Engineer: How does a binder grip a stretch of beta sheet where acidic side chains, which are costly to strip of water, lie among hydrophobic ones? The site belongs to a Lachnospiraceae acyl-ACP--UDP-N-acetylglucosamine O-acyltransferase, possibly a single domain of it.

The target is: MKEYEVIQEITNACGGSNVPQTTITEMELEDIEAYVKSKHPKDFDRAVREEMEDGGVKYTLALGAVTYKYVFNEI

The starting nanobody is: QVQLQESGGGLVQPGGSLRLSCAASGRISDRAYYSWFRQAPGKEREFVAVARRGGKHKFYADSVQGRFTVSRDDAKNTVYLQMNSLKPEDTAVYYCAILPPNRNIRDPDYWGQGTQVTVSS

In silico complex, binder last:
């Protein structure tokens, strides 16, 4: 178990002049990939994973008009 | 009781740079997040950048990624926003904010009064 800062950003292109819905949550996770899959069990295969220069990990799921972004930063 | 004061705003030409500062007074949690927002005339206030106190990681809005850098001096309870490659669309009042963890980023506990940044030739 490691403690993570988890940033979730949800963008809906169909909603007009869109402000993303963004939250910051601190949580203990053993497996960040499993966390993302638990949120998107049917669509996880479409996720794009990136390792950021500062050591954070980002997952992006573009699901039609809605894009989900998850950034995991170890605390 | 936390008070936030932004400074460093001004008028700058496109392509120029500015460095904003935000000094926080009062007791700041070790788990606090320093954040920057901006509001252009007639638009909703939008998120710009956030950094956790004591942490090394930063998160940015897509519109400023690669051009803006958030940094902190935790001993002085001060957060900075280095703005490079400024564009006319960066024109706005910039606000400093502090939020606790487990929060929607748009719902900080404290806001500053704002500092005007104008990018114009």
């Amino acid at each position: 178990m490691k403690e993570y800062e988890v940033i979730q950003e949800i963008t809906n292109a169909c909603g007009g002049s869109n402000v993303p819905q963004t939250t910051i949550t601190e949580m203990e996770l053993e497996d960040i990939e499993a966390y993302v899959k638990s949120k998107h069990p049917k669509d996880f295969d479409r996720a794009v994973r990136e390792e950021m220069e500062d050591g954070g990990v980002k997952y992006t799921l573009a699901l039609g008009a809605v894009t989900y972004k998850y950034v995991f930063n170890e605390i | 009781q936390v008070q936030l004061q932004e400074s460093g705003g001004g008028l700058v030409q496109p392509g120029g740079s500015l460095r904003l500062s935000c000094a926080a007074s009062g007791r700041i949690s070790d788990r606090a997040y320093y954040s920057w927002f901006r509001q252009a005339p007639g638009k909703e206030r939008e998120f710009v950048a956030v950094a956790r106190r004591g942490g090394k990681h930063k998160f940015y809005a897509d519109s400023v990624q690669g051009r803006f850098t958030v940094s902190r001096d935790d001993a002085k309870n001060t957060v900075y926003l280095q703005m490079n490659s400024l564009k006319p669309e960066d024109t706005a009042v910039y606000y400093c904010a502090i939020l606790p963890p487990n929060r929607n980023i748009r719902d900080p506990d404290y806001w500053g009064q704002g500092t005007q940044v104008t990018v114009s030739s």

Analyst: It begins with contacts from all three CDR loops and some framework. Every structure and binding effect we discuss is predicted, not measured. Numbering runs sequentially along each chain, without an antibody scheme. Each mutant is built on and compared with the best design so far, the incumbent.

Engineer: In CDR3, Ile105 lies against target Thr22 and Ile24 and pairs backbones with Thr22. If I105D were made, would binding suffer?

Analyst: Yes, binding is predicted to suffer. Asp105 only grazes target Thr25, and the backbone bonds from binder positions 102 and 105 disappear. A carboxylate probably suits this partly nonpolar patch poorly, unsettling the loop.

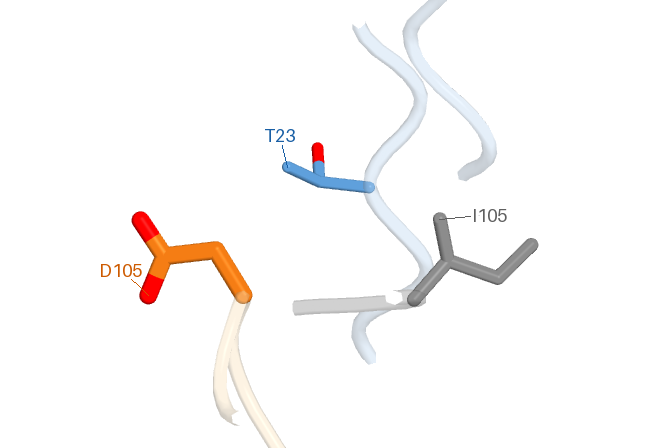
I105D near target Thr23, with the old binder overlaid on the new pose, the old side chain gray, the new one orange and the target residue blue. Only one of the repeated predictions is pictured each time, with dashes for its possible hydrogen bonds; the text goes by what most predictions agree on, which may be fewer bonds.

Engineer: Arg52 in CDR2 forms a salt bridge with target Glu26. Does R52E make the association less stable?

Analyst: Yes, the modelled association becomes less stable. Glu52 sits against target Glu5, where the like charges presumably repel. Binder Arg53 picks up a bridge to Glu26, apparently without making up the loss.

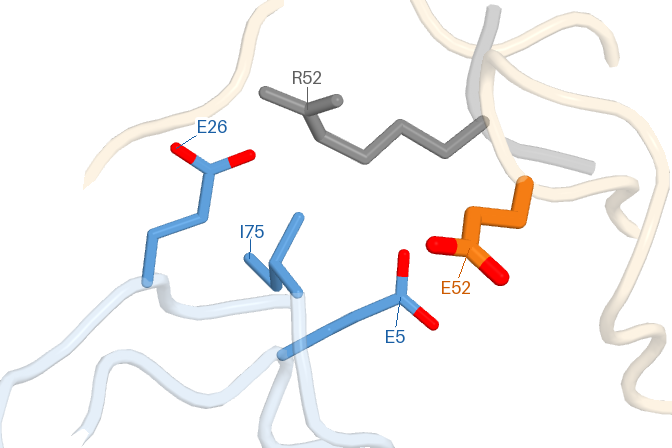
R52E with target Glu5, Glu26 and Ile75.

Engineer: Phe59 in CDR2 rests on target Ile7 and Val71. Summarise the binding consequence of F59Q.

Analyst: Greatly reduced binding is predicted. The mutant cannot be placed reliably, so its contacts are unknown. A polar amide is plausibly a poor substitute for a ring covering hydrophobic side chains.

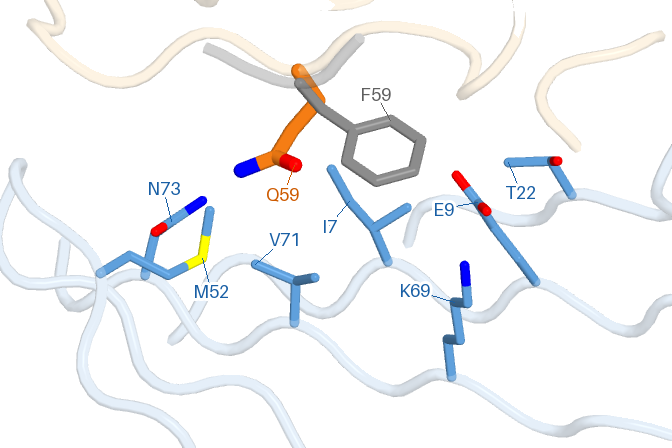
F59Q with target residues including Ile7 and Val71.

Engineer: Arg31 in CDR1 bridges to target Glu26, while Asn102 in CDR3 hydrogen-bonds to the target backbone at Ile24 and Glu26. What is expected of R31K/N102I relative to the incumbent?

Analyst: Likely impaired binding, with no dependable pose. Lysine keeps the charge with less reach, and isoleucine removes a polar amide, but either swap could be responsible.

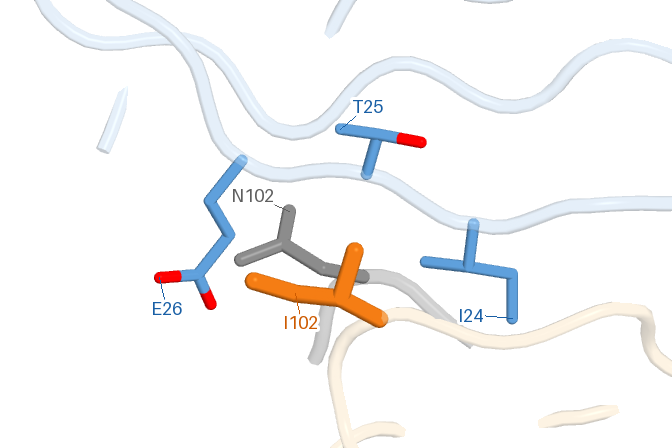
N102I with target Ile24, Thr25 and Glu26.

Engineer: Return to binder Arg52 and its bridge to target Glu26. If R52Y were made, would binding suffer?

Analyst: Yes, predicted binding suffers. The geometry is uncertain, but a neutral tyrosine cannot form a salt bridge, which may account for the loss.

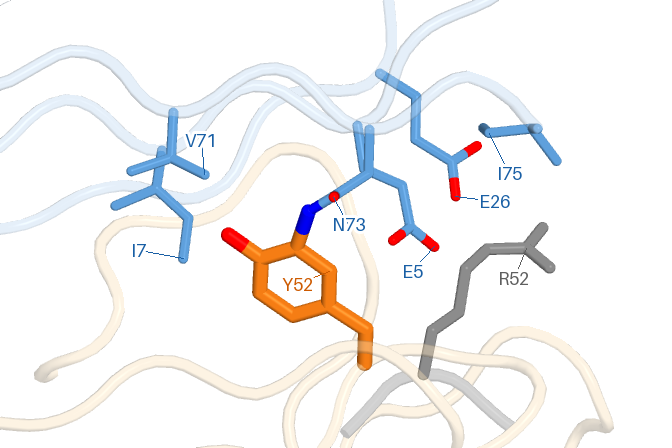
R52Y with target residues including Glu5, Glu26 and Ile75.

Engineer: Tyr33 in CDR1 hydrogen-bonds to target Glu5 and Glu26 and leans on Glu5 and Ile24. Does Y33F make the association less stable?

Analyst: Yes, it is computed to be less stable, and no trustworthy arrangement emerges. Removing the hydroxyl probably leaves the two carboxylates facing a ring with no hydrogen bond to offer.

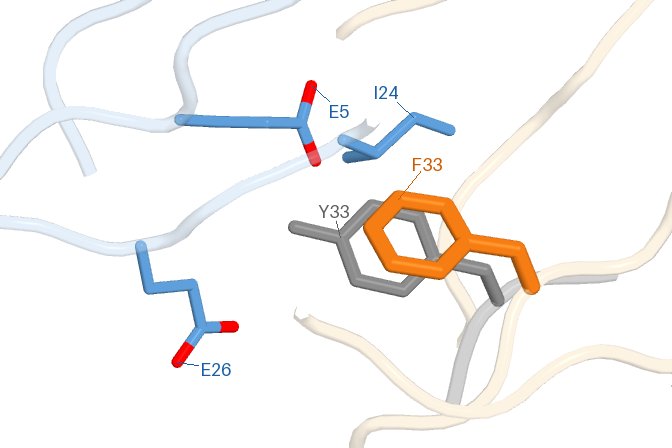
Y33F with target Glu5, Ile24 and Glu26.

Engineer: Pro108 in CDR3 has no lasting contact with the target. Summarise the consequence of P108A.

Analyst: Enhanced binding is predicted, so this mutant becomes the incumbent. Ala108 makes no steady contact either, but binder Asn104 gains a hydrogen bond to target Gln21. Releasing proline's backbone constraint may let the loop settle differently.

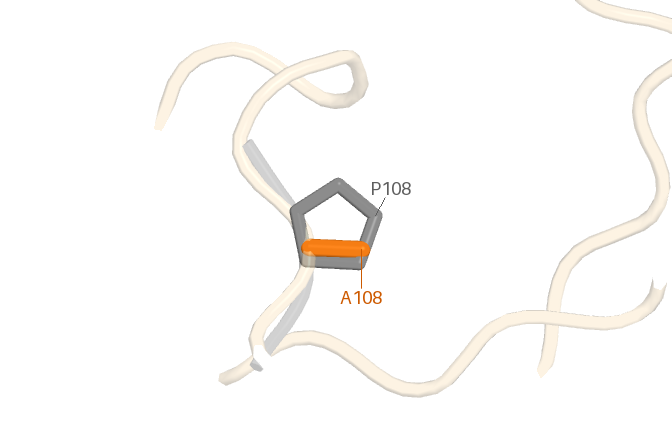
P108A, with no target residue near enough to draw.

Engineer: Lys56 in CDR2 brushes target Asp54, and Arg103 in CDR3 pairs backbones with target Ile24. Report the expected outcome of K56I/R103G.

Analyst: Likely improved over the incumbent, and both swaps are carried forward. Ile56 still brushes Asp54, and Gly103 keeps the backbone bond. Binder Asn102 loses its bond to target Ile24, as does binder Asn104 to target Gln21. These contacts don't explain the gain, and neither swap can be credited alone.

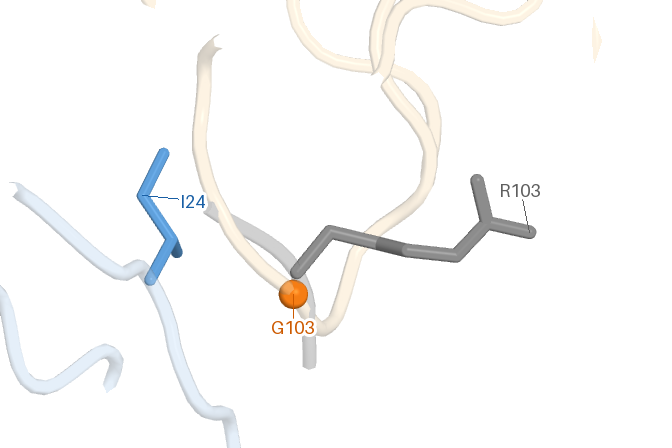
R103G with target Ile24.

Engineer: Binder Asn104 now only skims target Gln21, Thr22 and Thr23. If N104A were made, would binding suffer?

Analyst: Yes, predicted binding suffers badly. Alanine still skims both threonines, so the change in contacts hardly explains it. Asparagine might help maintain the loop's shape.

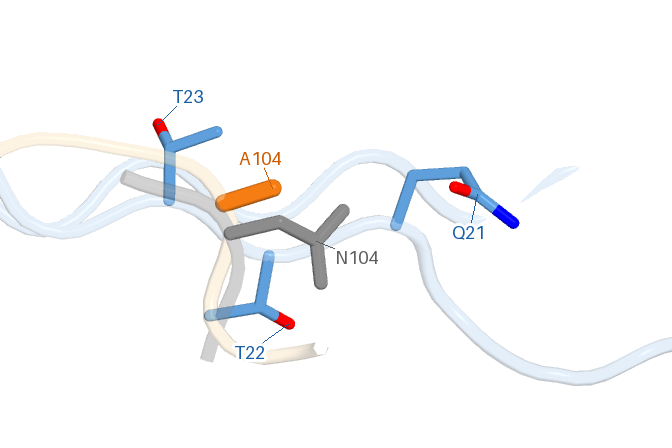
N104A with target Gln21, Thr22 and Thr23.

Engineer: His57 in CDR2 hydrogen-bonds to the side chain and backbone of target Asp54 and nestles against Asp54, Gly55 and Asn73. Does H57R make the association less stable?

Analyst: Yes, far less stable in the prediction. Yet arginine keeps the packing and the bond to the backbone, forms a salt bridge with Asp54 and hydrogen-bonds to Asn73. The contacts look favorable and leave the loss unexplained, though confining a long, flexible side chain may be costly.

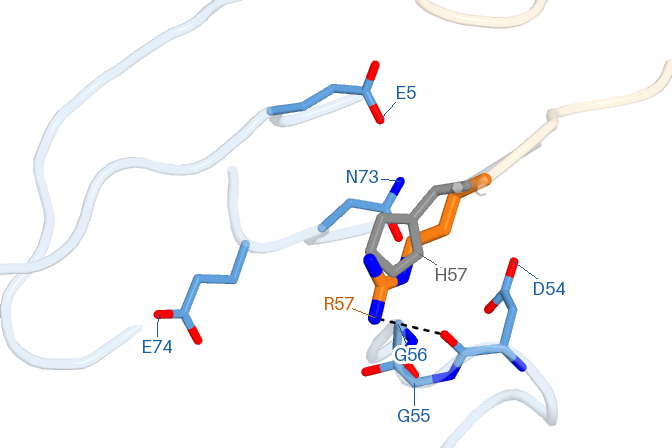
H57R with target residues including Asp54, Gly55 and Asn73.

Engineer: Binder Arg52 still pairs with target Glu26. Summarise the consequence of R52H.

Analyst: Sharply reduced predicted binding. Histidine rests against target Glu5 and Ile75 without the bridge, and binder His57 loses part of its hold on target Asp54 and Gly55. A shorter, mostly neutral side chain seems unable to do arginine's job.

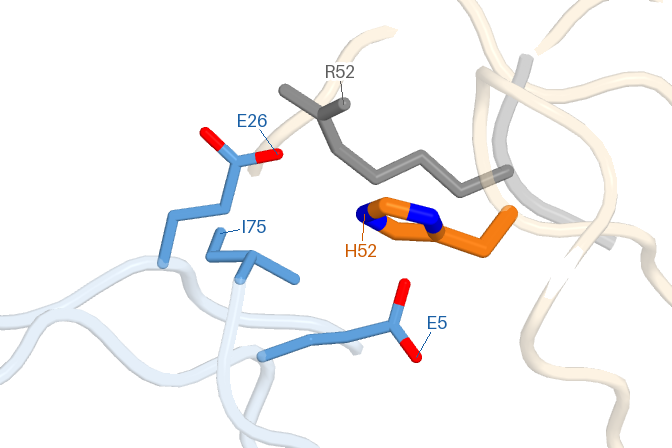
R52H with target Glu5, Glu26 and Ile75.

Engineer: And what is expected of R52S, which replaces the same bridging arginine?

Analyst: Likely much impaired relative to the incumbent. Serine scarcely reaches target Glu5, and binder His57 loses its hydrogen bonds to target Asp54, although binder Asn102 regains its backbone bond to target Ile24. As with glutamate, tyrosine and histidine, the likely cause is the loss of a far-reaching positive charge.

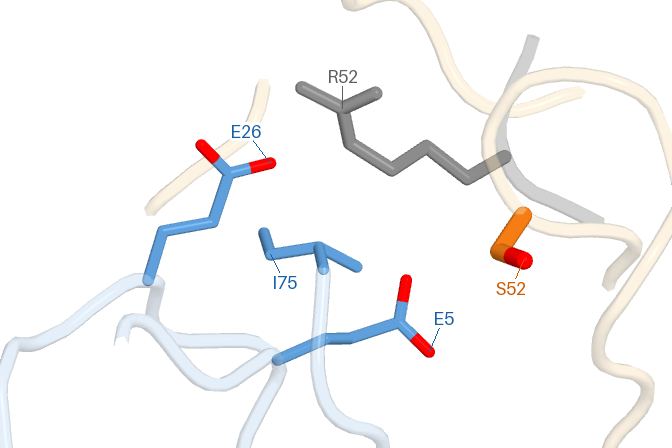
R52S with target Glu5, Glu26 and Ile75.

Engineer: Binder Ile105 retains its backbone bond to target Thr22 and its seat on Thr22 and Ile24. If I105L were made, would binding suffer?

Analyst: Yes, it is predicted to suffer greatly. Leucine makes the same contacts, and binder Glu44 even gains a hydrogen bond to target Ser17, so the contacts give no explanation. Both leucine and aspartate lack isoleucine's beta branch, which may favor the extended backbone used in pairing.

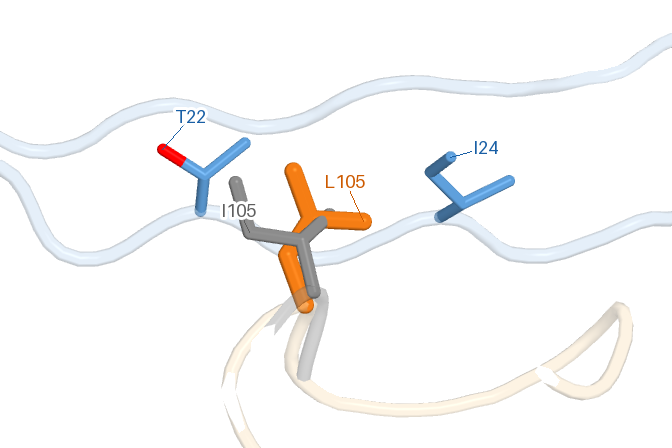
I105L with target Thr22 and Ile24.

Engineer: Lys58 in CDR2 makes only glancing contact with target Asp54. Does K58N make the association less stable?

Analyst: Yes, computed stability falls steeply. Asn58 makes a similar glancing contact, while binder His57 comes away from target Gly55. Lysine may supply longer-range attraction to this acidic surface, or help position its neighbor.

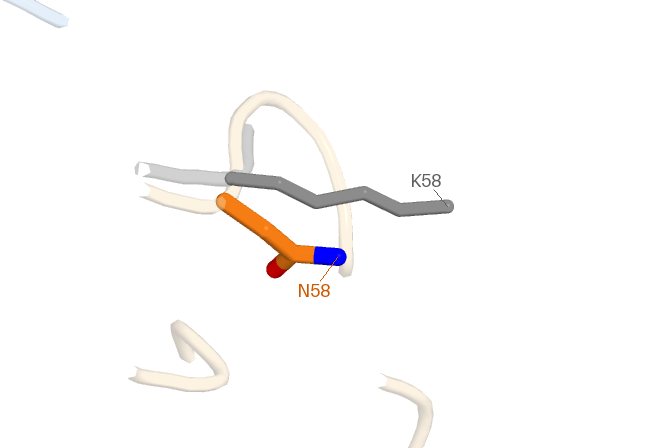
K58N, with no target residue within drawing distance.

Engineer: Binder Arg31 bridges to target Glu26, and Arg106 in CDR3 now just grazes target Val19. Summarise the consequence of R31D/R106S.

Analyst: Reduced binding is expected. Asp31 puts a negative charge close to Glu26, and Ser106 has no persistent contact. Repulsion is a plausible cause, but both swaps remove a positive charge and their effects cannot be separated.

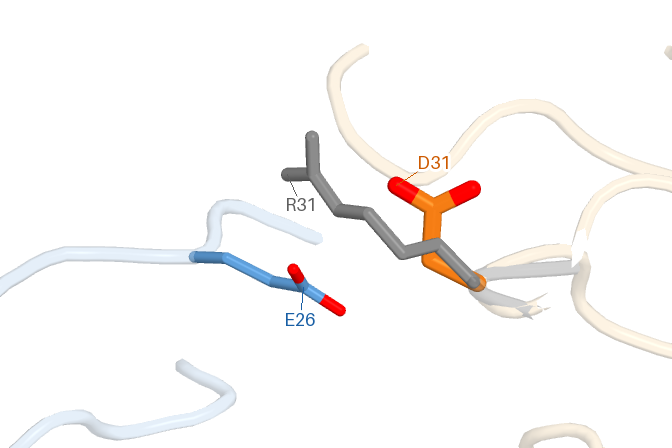
R31D with target Glu26.

Engineer: Binder Tyr33 still hydrogen-bonds to target Glu5 and Glu26 and lies against Glu5 and Ile24. Report the expected outcome of Y33R.

Analyst: Likely improved, making this the new incumbent. Arg33 forms salt bridges with both glutamates and lies against them and Ile24, although binder Pro101 loses contact with Glu26. Arginine probably preserves the hydrogen-bond donation that phenylalanine lacks while adding a complementary charge.

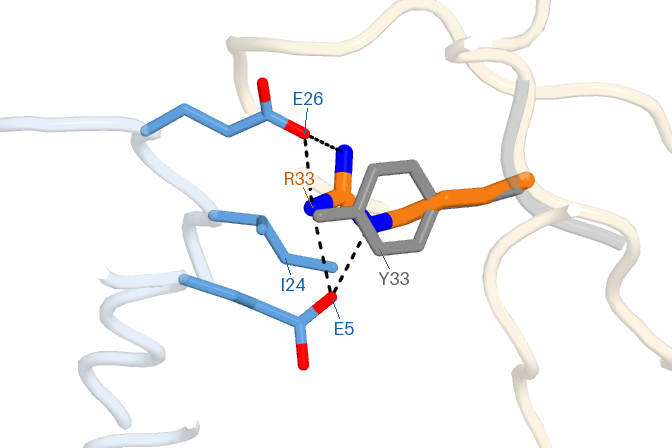
Y33R with target Glu5, Ile24 and Glu26.

Engineer: Binder Gly103 pairs backbones with target Ile24. If G103Q were made, would binding suffer?

Analyst: Yes, heavily, according to the prediction. Gln103 loses that bond and hardly meets Ile24. Binder Arg52 also loses its bridge to target Glu26, and new framework contacts apparently fail to compensate. The binder may shift as a whole. Size alone is a doubtful explanation, since the starting arginine at 103 makes the backbone bond too.

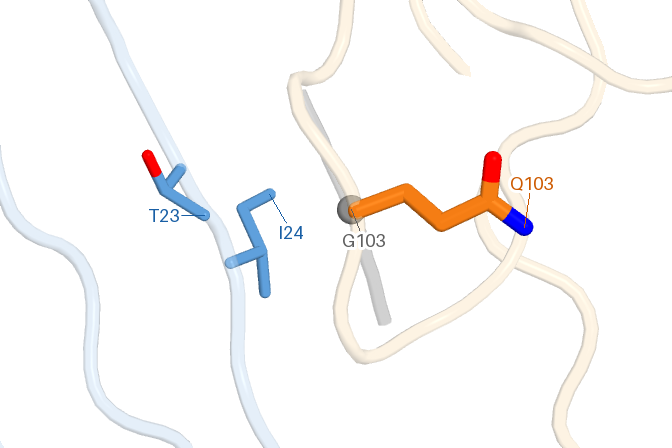
G103Q with target Thr23 and Ile24.

Engineer: Ala32 in CDR1 has no consistent target contact. Does A32G make the association less stable?

Analyst: No, predicted stability is about the same, and the incumbent stays. Glycine likewise makes no steady contact. Binder Arg33 fits less closely against target Glu26 but keeps its salt bridges, which may be why little changes.

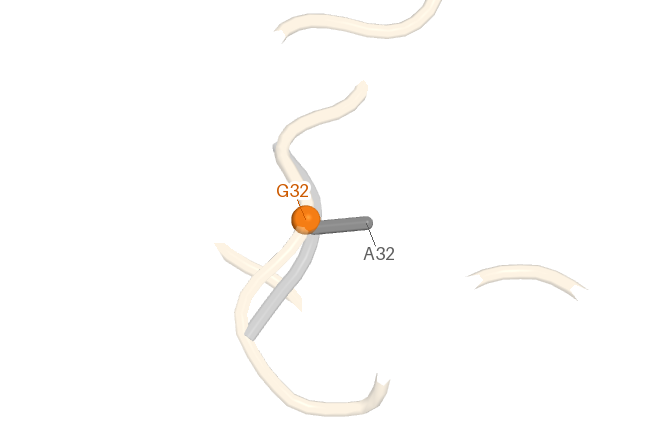
A32G, with no target residue close enough to show.

Engineer: Which design comes out best overall?

Analyst: The one carrying Y33R/K56I/R103G/P108A. It is predicted to bind far better than the start, with moderate confidence in its modelled interface.

Its sequence is: QVQLQESGGGLVQPGGSLRLSCAASGRISDRARYSWFRQAPGKEREFVAVARRGGIHKFYADSVQGRFTVSRDDAKNTVYLQMNSLKPEDTAVYYCAILPPNGNIRDADYWGQGTQVTVSS

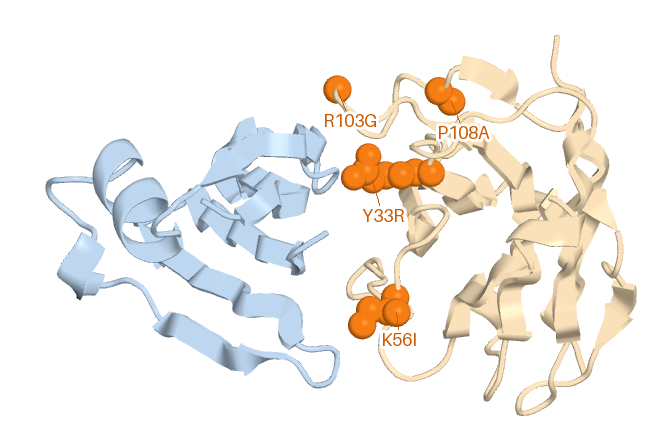
The whole final complex, with the target pale blue, the binder pale orange and the side chains that differ from the start as orange spheres.

Engineer: So what does this target want from a binder?

Analyst: The predictions favor long, positive side chains around target Glu5 and Glu26. Binder Arg33 bridges to both, and Arg31 and Arg52 to Glu26. The evidence is clearest at 33 and 52, since 31 changes only alongside other swaps.

In CDR2 they favor histidine at 57 against target Asp54, Gly55 and Asn73, lysine at 58, and a hydrophobic ring at 59 over target Ile7. In CDR3 they favor backbone pairing with target Ile24 and Thr22, through glycine at 103 and beta-branched isoleucine at 105, with asparagine between them and alanine over proline at 108.

They disfavor acidic residues near the target's glutamates, losing the hydrogen-bond donor at 33, and polar replacements at 59 or 105. They also argue against assuming that an added salt bridge helps, as with H57R, or that a conservative swap or a change at a light contact is harmless, as with I105L, N104A and K58N.